# Side-chain replacements in a minibinder for follicle cell protein 3C-1

The target is follicle cell protein 3C-1 from the bee Habropoda laboriosa, and the sequence used may represent just one domain.

Target sequence: MYPALLLLVLYFSSAFADNETKPKTLNNTLIISTTESPIGCVCGIFLSRQFKKDSKEPPIGNPAVVYDQPQTFFCTPIGNKLCTNKCLETIVKYLPNSPKIICSSIEHDCYKERAYLFIKNCKSGWINTNLSAGREYCCKDGTSYKCPIY

Starting binder: DVKFKSEEEFLEHIQDIIDIYKQYRKNNGGDDDDDEELNADQIEDPLFFQNLILKYTQQYLQQLQQ

Predicted structure:
């Protein structure tokens, strides 16, 4: 009934390098410690016009979407990675409905903008993860529309 | 749980996850968009993204059976 769908999904998955390592490092016990981080993990979604890709300057304006994660992580590069992964789990869930969420949130029109993940972990400044889906967003009067291909 | 309206919407979701992983690979290639072999830290990241794809694939298959 859906063998072609299953084959396509497996084909996309094979685009990743195979791994022989343990999968359990994403959910170790360190993520339940609340004593190591003064600021929780915060996820922010900024549109491509809110920042310059290679700049250390903070993004302009408010994030289109903000999620406060209940978990805290160590103030280390590994903690930042764990915060990023947690944010990805949260954000990926909303990607199918993201055009509606983003367009209703940003209070202006946009044309062919991409959404990028930023995080806060331990420090008040936004850290650009430079992670983005290939999806482009087009908004008019708070409503999403399909971006023109050409 | 995510409910997909169509097979097309499901495939777009999977493609979104793949695009994020490709950007992740590009970021970890350092200053040269290098696609060399993964180091130890990067080996666990393909598993993270594979698990995301598996999760949503399983959700979609369950949705079709309802």
């Amino acid at each position: 009934m859906y063998p072609a769908l299953l084959l396509l999904v497996l084909y996309f998955s094979s685009a990743f390098a195979d791994n022989e390592t343990k999968p359990k490092t994403l959910n170790n016990t360190l993520i339940i410690s609340t004593t190591e981080s003064p600021i929780g993990c915060v996820c922010g979604i900024f549109l491509s016009r809110q920042f310059k890709k290679d700049s250390k300057e903070p993004p302009i304006g408010n994030p289109a979407v903000v999620y406060d994660q209940p978990q805290t992580f160590f103030c280390t590069p590994i903690g930042n990675k764990l915060c990023t992964n947690k944010c990805l789990e949260t954000i990926v869930k909303y990607l199918p409905n993201s055009p509606k969420i983003i367009c209703s949130s940003i209070e202006h029109d946009c044309y062919k903008e991409r959404a990028y993940l930023f995080i806060k972990n331990c420090k008040s400044g936004w850290i650009n993860t430079n992670l983005s889906a290939g999806r482009e967003y087009c908004c008019k009067d708070g409503t999403s529309y399909k971006c023109p291909i050409y | 749980d995510v409910k997909f309206k169509s097979e097309e919407e499901f495939l777009e979701h999977i493609q979104d996850i793949i695009d994020i992983y490709k950007q992740y690979r590009k970021n970890n290639g350092g200053d040269d968009d290098d696609d060399e072999e993964l180091n130890a830290d990067q080996i666990e990241d393909p598993l993270f993204f594979q698990n995301l794809i598996l999760k949503y694939t399983q959700q979609y298959l369950q949705q079709l059976q309802q």

The site combines a target helix, running through Lys81, Leu88, Val92 and Leu95 toward Pro96, with a loop from Thr129 to Arg135. The 66-residue binder sets two helices against it and, in the starting model, also touches the target's hydrophobic N-terminal stretch. All structures and binding outcomes here are computed, not measured.

Each candidate is made from the running best and compared with it. Replacements are always in the binder, and any residue numbered above 66 belongs to the target.

## H13I + Q15L + I17W + N27L

In the binder's first helix, His13 rests on target Val92 and Pro96, Ile17 meets Val92, and Gln15 has no stable partner. Asn27 hydrogen-bonds to Asn130 and to the backbone of Thr129 and Asn130.

The combination is predicted to be strongly deleterious, and no reliable pose emerges. Leucine cannot make the asparagine's side-chain hydrogen bonds, and tryptophan may crowd Val92, but the effects cannot be separated.

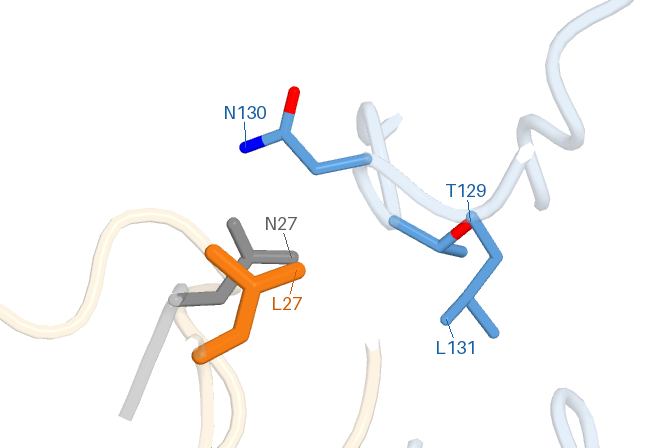
N27L near target Thr129, Asn130 and Leu131, with the old side chain in gray, the new one in orange and target residues in blue. These views use one predicted model apiece and draw its polar contacts as dashes; the description keeps to bonds found in a majority of the models.

## H13F + L47I + Y56E

His13 changes along with Leu47, which has no regular contact, and Tyr56, a second-helix residue that lies against Val92 and Lys93 and hydrogen-bonds to the Lys93 backbone.

This candidate is predicted to bind much more weakly. Phe13 keeps the histidine's partners and adds Leu95, Ile47 grazes target Glu20 and Thr21, and Glu56 only brushes Lys93. Losing the tyrosine's broad surface is a plausible cause, though binder Asn27 also loses part of its hold on Asn130.

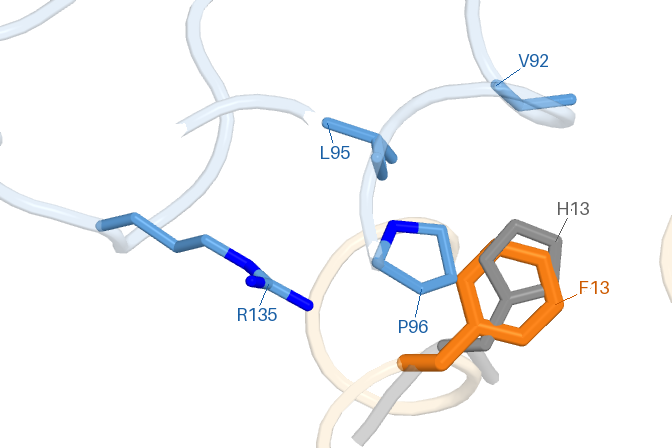
H13F beside target Val92, Leu95, Pro96 and Arg135.

## I20V + E44A + D45E + L64F

Binder Ile20 sits against Ala133, Asp45 forms a salt bridge with Lys81, and Leu64 touches target Tyr2. Glu44 makes no steady contact.

Conservative as most of these replacements look, the predicted effect is severely deleterious, and the binder cannot be placed with confidence. A shorter side chain at 20 could leave a gap, and a longer acid at 45 could misalign the salt bridge, but neither is isolated.

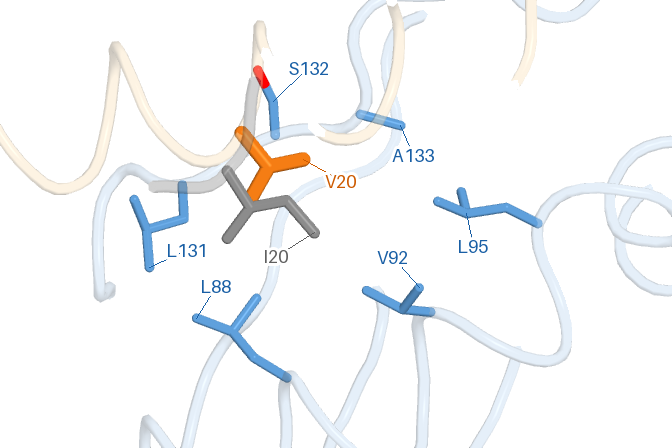
I20V among target Leu88, Val92, Leu95 and Leu131 to Ala133.

## E7Y + E9L + I20L

Ile20, the binder's contact with Ala133, now becomes leucine. Earlier in the same helix, Glu7 touches target Leu5 and Glu9 skims Pro96.

Weaker binding is predicted. Leu20 reaches Leu88, Leu131, Ser132 and Ala133, but Tyr7 and Leu9 find no partners, and the pose moves, shedding contacts with target Tyr2, Phe16 and Thr21. With valine also appearing in a weaker candidate, position 20 may be sensitive to shape as well as hydrophobicity.

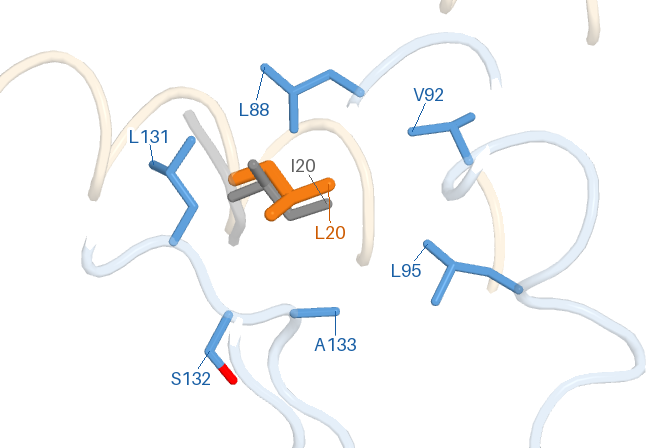
I20L with target Leu88, Val92, Leu95 and Leu131 to Ala133.

## F4H + I17F + I43V + F48Y

Binder Phe48 lies along the target helix at Asn85, Leu88 and Glu89, while Ile17 meets Val92. Ile43 touches target Thr21, and Phe4 just reaches Pro96.

The set is predicted to be highly deleterious and yields no trustworthy pose. An aromatic ring at 17 has again accompanied a large loss, suggesting limited room, although the added hydroxyl at 48 could also be hard to accommodate.

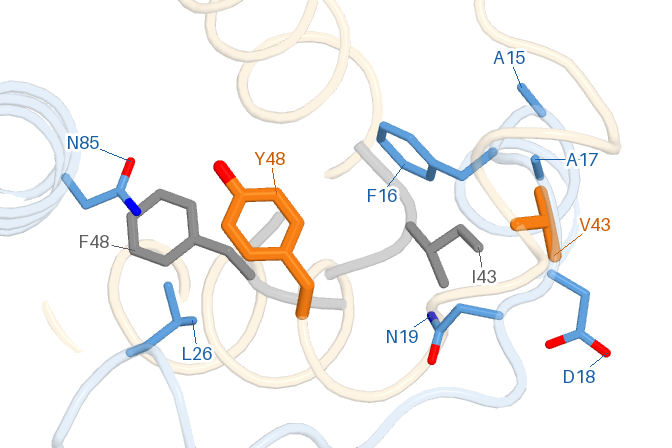
F48Y and I43V, laid onto the earlier design's pose, with target Ala15 to Asn19, Leu26 and Asn85.

## E44L + P46K + L61I

All these positions are in the binder's second helix. Glu44 and Pro46 have no steady target partners, and Leu61 contacts target Tyr2.

This candidate is predicted to bind more tightly and becomes the running best. None of the new side chains holds the target. The pose shifts, giving binder Glu12 a salt bridge to Arg135, while the Asp41 backbone hydrogen bond to Lys81 and contacts with target Phe16 and Thr21 disappear. Removing a proline may regularize the helix, an indirect explanation that the contacts cannot confirm.

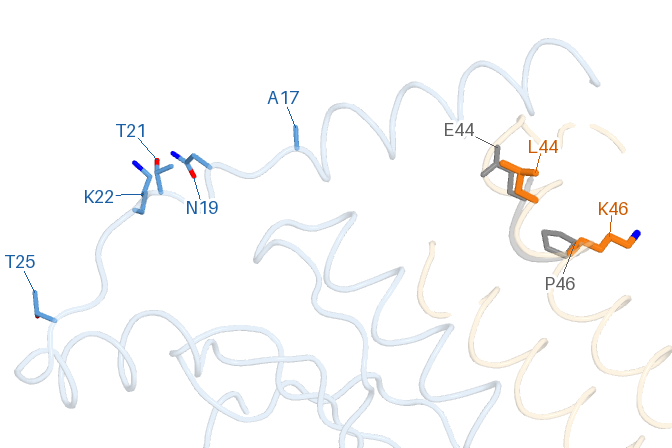
E44L and P46K with target Ala17, Asn19, Thr21, Lys22 and Thr25.

## F4L + I17D + D45N + F48M

These replacements alter the binder's light Phe4 contact with Pro96, Ile17 against Val92, the Asp45 salt bridge to Lys81, and Phe48 along the target helix.

Predicted binding is far weaker, with no dependable pose. Placing a charge against hydrophobic Val92 is probably costly, and flexible methionine may be a poor substitute for the ring at 48.

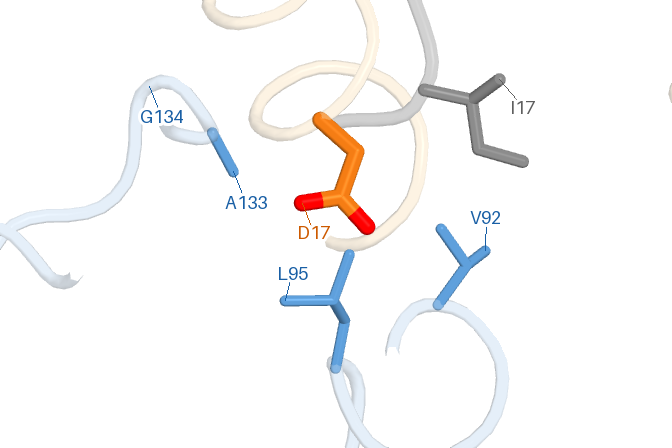
I17D, laid onto the earlier design's pose, near target Val92, Leu95, Ala133 and Gly134.

## D1Q + F4Y + Y24M + D41E

In the running best, Tyr24 hydrogen-bonds to Asn85 and rests on Leu88 and Leu131. Phe4 and Asp41 merely brush Pro96 and Lys81, respectively, and Asp1 has no stable contact.

The combination is predicted to be beneficial, and all its replacements are carried forward. Met24 keeps only Leu131, Gln1 grazes Lys93, Tyr4 still skims Pro96, and Glu41 has no partner. Elsewhere, binder His13 gains a hydrogen bond to the Val92 backbone and Ile20 reaches Leu131. Better seating of the first helix may explain the gain, but no single replacement can claim it.

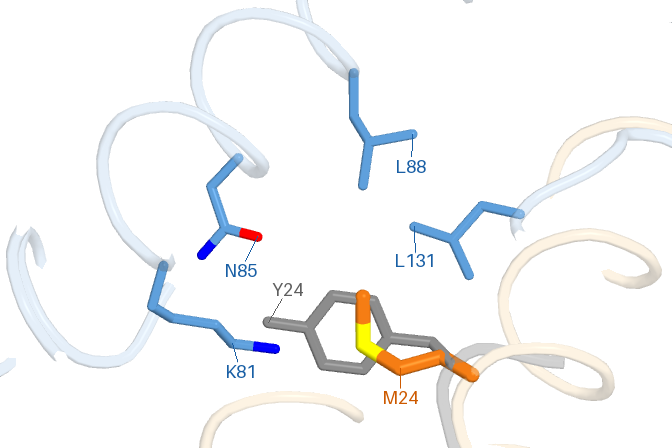
Y24M beside target Lys81, Asn85, Leu88 and Leu131.

## M24Y + N39S + E41S + L44E

Binder Met24, resting on Leu131, returns to tyrosine. Asn39, Glu41 and Leu44 have no steady target contacts.

The predicted effect is neutral, so the running best stays. Tyr24 recovers Leu88 and its hydrogen bond to Asn85, and Ser41 hydrogen-bonds to Lys81. Either large side chain seems adequate at 24, which argues against methionine alone explaining the previous gain.

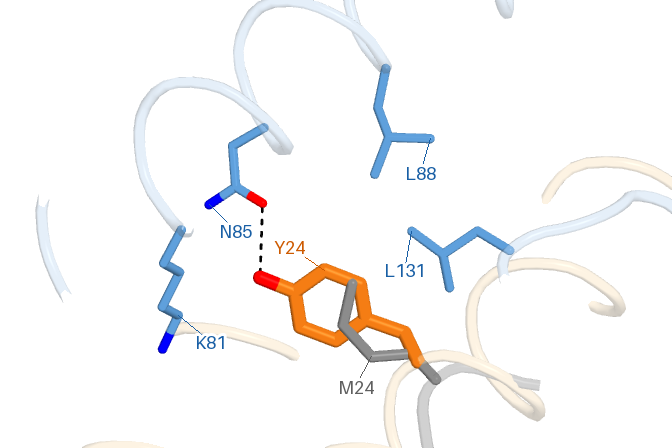
M24Y with target Lys81, Asn85, Leu88 and Leu131.

## D16M + I43Q + L54D

Binder Asp16 contacts Leu95 and Ala133 and forms a salt bridge with Arg135. Ile43 and Leu54 have no regular target partners.

Little change in binding is predicted. Met16 touches the same residues without the charge pairing, and in a shifted pose binder Glu12 also loses Arg135 while His13 gains Leu95. Hydrophobic contact may be compensating for the lost salt bridges.

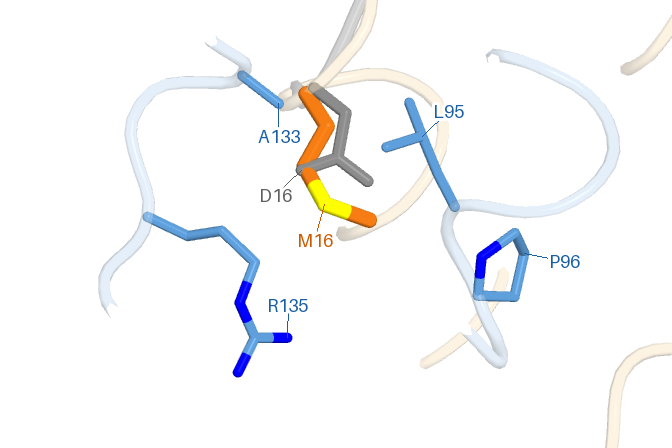
D16M among target Leu95, Pro96, Ala133 and Arg135.

## V2Y + L44R + D45N

Near the binder's N-terminus, Val2 touches Lys93 and Pro96. Asp45 pairs with Lys81, and Leu44 has no partner.

This set is also predicted to be neutral. The pose shifts, Tyr2 keeps only Pro96, and binder Asp19 gains a hydrogen bond to the Gly134 backbone. Asn45 hydrogen-bonds to Lys81, so a neutral polar group apparently suffices, and the earlier loss involving D45N more likely arose from its companions.

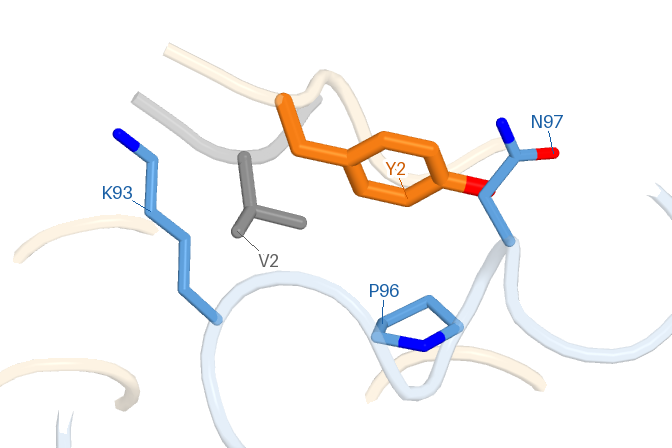
V2Y near target Lys93, Pro96 and Asn97.

## E12S + H13D + F49Q

Binder Glu12 forms a salt bridge with Arg135, and Phe49 touches Leu88. His13 lies on Val92 and Pro96 and hydrogen-bonds to the Val92 backbone.

A large deleterious effect is predicted, and the pose becomes uncertain. Since the Glu12 salt bridge has already vanished in a neutral candidate, suspicion falls on the other replacements, particularly an aspartate facing a nonpolar patch and a backbone carbonyl.

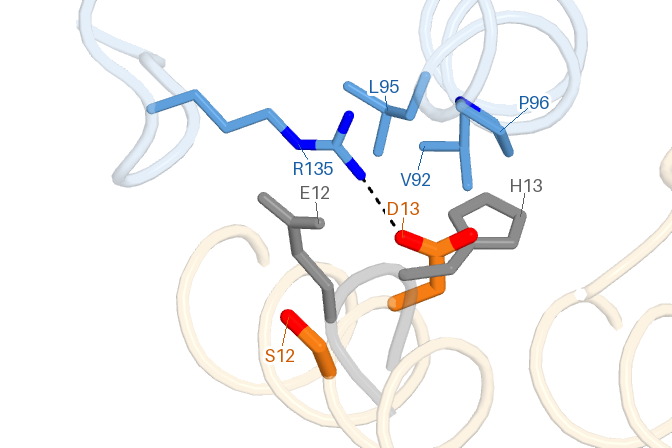
H13D and E12S with target Val92, Leu95, Pro96 and Arg135.

## E9A + L44E + L47Q

Binder Glu9 rests against Pro96, while Leu44 and Leu47 make no steady contact.

Predicted binding is essentially unchanged. None of the new side chains engages the target, and as the pose moves, binder Phe49 leaves Leu88. The Glu9 and Phe49 contacts therefore look dispensable in this setting.

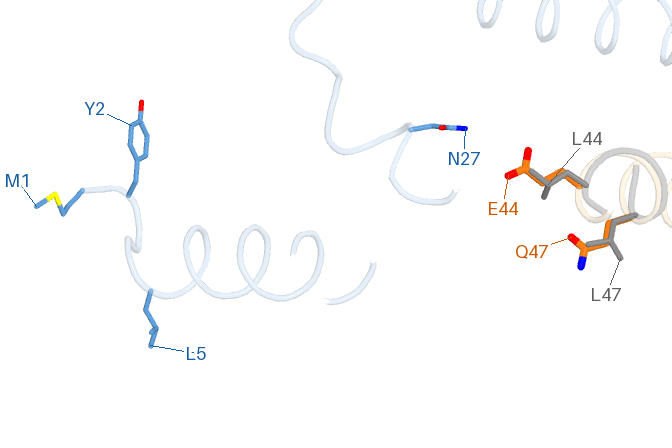
L44E and L47Q with target Met1, Tyr2, Leu5 and Asn27.

## V2E + H13S + A40Y

Binder Val2 contacts Lys93 and Pro96, His13 sits on Val92 and Pro96 with its hydrogen bond, and Ala40 has no partner.

The candidate is predicted to bind far more weakly. Ser13 only grazes Pro96, Glu2 moves to Tyr94, and Tyr40 finds target Pro3 and Leu7. Isoleucine, phenylalanine, aspartate and serine at 13 have all accompanied large losses. Histidine may be special in combining a flat ring with hydrogen bonding, though it is never replaced alone.

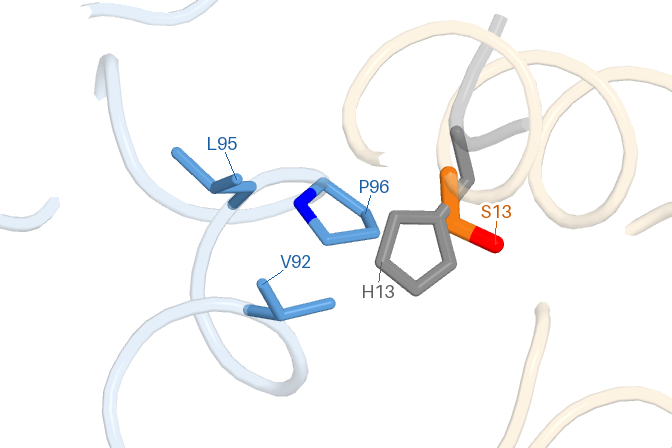
H13S beside target Val92, Leu95 and Pro96.

## D32E + L44E + L47Q + N51G

Asp32 is in the binder's connecting loop, and Leu44, Leu47 and Asn51 are in its second helix. None holds the target.

Together the replacements are predicted to be neutral. The new residues likewise make no steady contact, which probably explains the tolerance. The pose shifts, and binder Asp19 hydrogen-bonds to the Gly134 backbone without a net benefit.

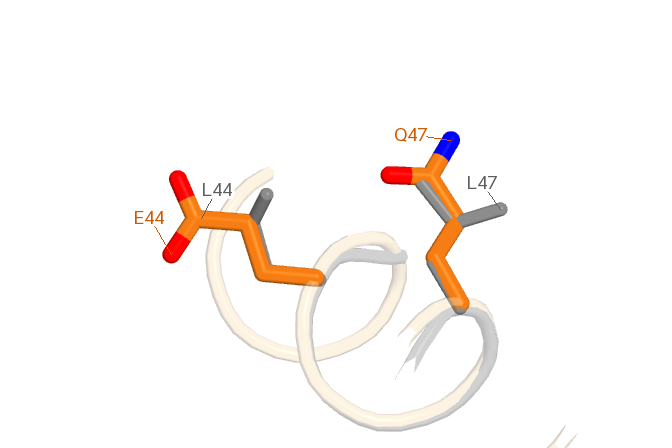
L44E and L47Q, with the old binder laid onto the new pose and no target residue close enough to draw.

## L44E + L47Q + L54T

Here polar residues replace second-helix leucines that have no stable target partners.

The prediction shows no appreciable change. The new side chains stay unengaged, while binder Asp19 gains Gly134 and Phe49 loses Leu88. These positions do not appear to need hydrophobic side chains for binding.

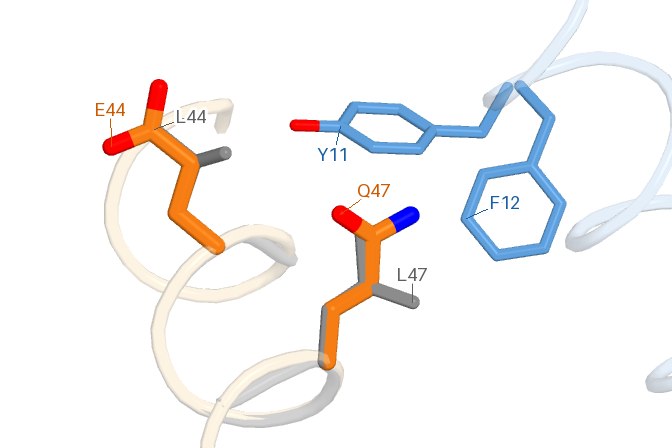
L44E and L47Q, with the old binder laid onto the new pose, near target Tyr11 and Phe12.

## Q1D + E41D + L44E

These replacements restore starting residues in the binder. Gln1 lightly touches Lys93, and Glu41 and Leu44 have no steady contacts.

The reversion is predicted to be neutral, and contacts at these positions stay as they were. This suggests that the earlier gains depend on other replacements in those sets, or on their combination.

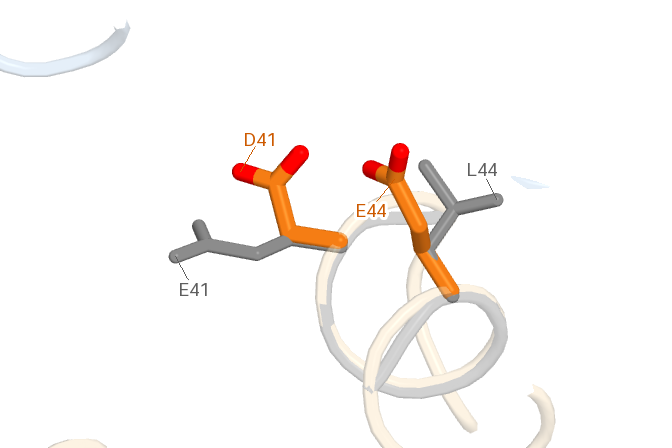
L44E and E41D, with the old binder laid onto the new pose and no target residue within drawing range.

## N27E + L44M + L52N

Binder Asn27 hydrogen-bonds to Asn130 and to the backbone of Thr129 and Asn130. Leu52 skims Glu89 and Val92, and Leu44 has no partner.

This combination is predicted to be deleterious. Glu27 keeps a hydrogen bond to Asn130 but loses those to the backbone, Met44 brushes Lys81 and Asn85, and Asn52 grazes Val92. Binder Ile20 also loses Leu131. Neither glutamate nor the leucine tried earlier has asparagine's side-chain hydrogen-bond donor, which may contribute to both losses.

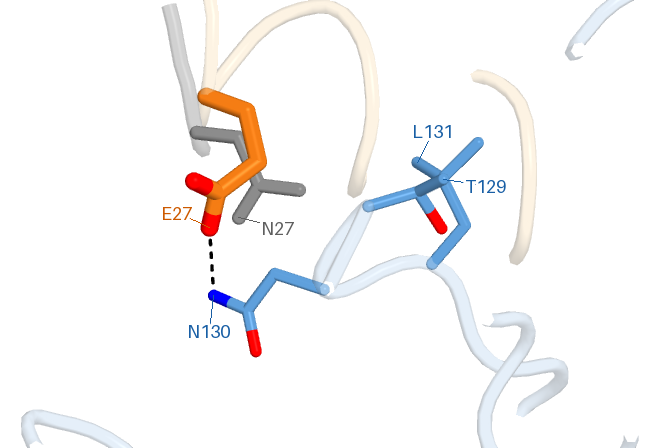
N27E against target Thr129, Asn130 and Leu131.

## The overall best design

The best design combines E44L + P46K + L61I with D1Q + F4Y + Y24M + D41E. It is predicted to bind much more tightly than the starting binder, and its interface is modelled with confidence.

Final binder: QVKYKSEEEFLEHIQDIIDIYKQMRKNNGGDDDDDEELNAEQILDKLFFQNLILKYTQQYIQQLQQ

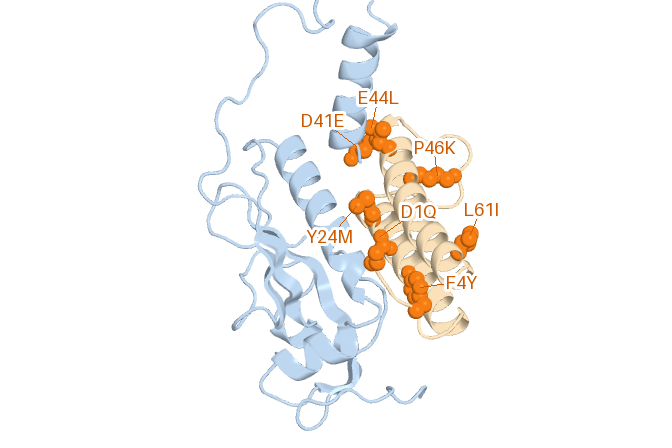
The whole final complex, with the target in pale blue, the binder in pale orange and side chains that differ from the start as orange spheres.

## What this target wants from a binder

Replacements always come in groups, so preferences at single positions are inferences. In the first helix, the predictions favor histidine at 13 against Val92 and Pro96, isoleucine at 17 against Val92, and isoleucine at 20 against Leu131 and Ala133. Methionine or tyrosine at 24 covers Leu131, and asparagine at 27 hydrogen-bonds to the target's loop backbone. In the second helix, they favor keeping Phe48 along Asn85, Leu88 and Glu89, and Tyr56 over Val92 and Lys93. Lys46 and Ile61 are worth retaining, though any benefit appears indirect.

Charge pairing looks more negotiable. Aspartate or methionine serves at 16 near Arg135, as does aspartate or asparagine at 45 near Lys81. Binder positions 44, 47 and 54 accept polar residues, and the final model has no steady contact with the target's N-terminal stretch.

The predictions argue against replacing His13, putting aromatic or charged groups at 17, reshaping 20, removing the donor at 27, or altering the rings at 48 and 56. Overall, they favor well-fitted nonpolar contacts around Val92 and Leu131, with hydrogen bonds to the target backbone nearby.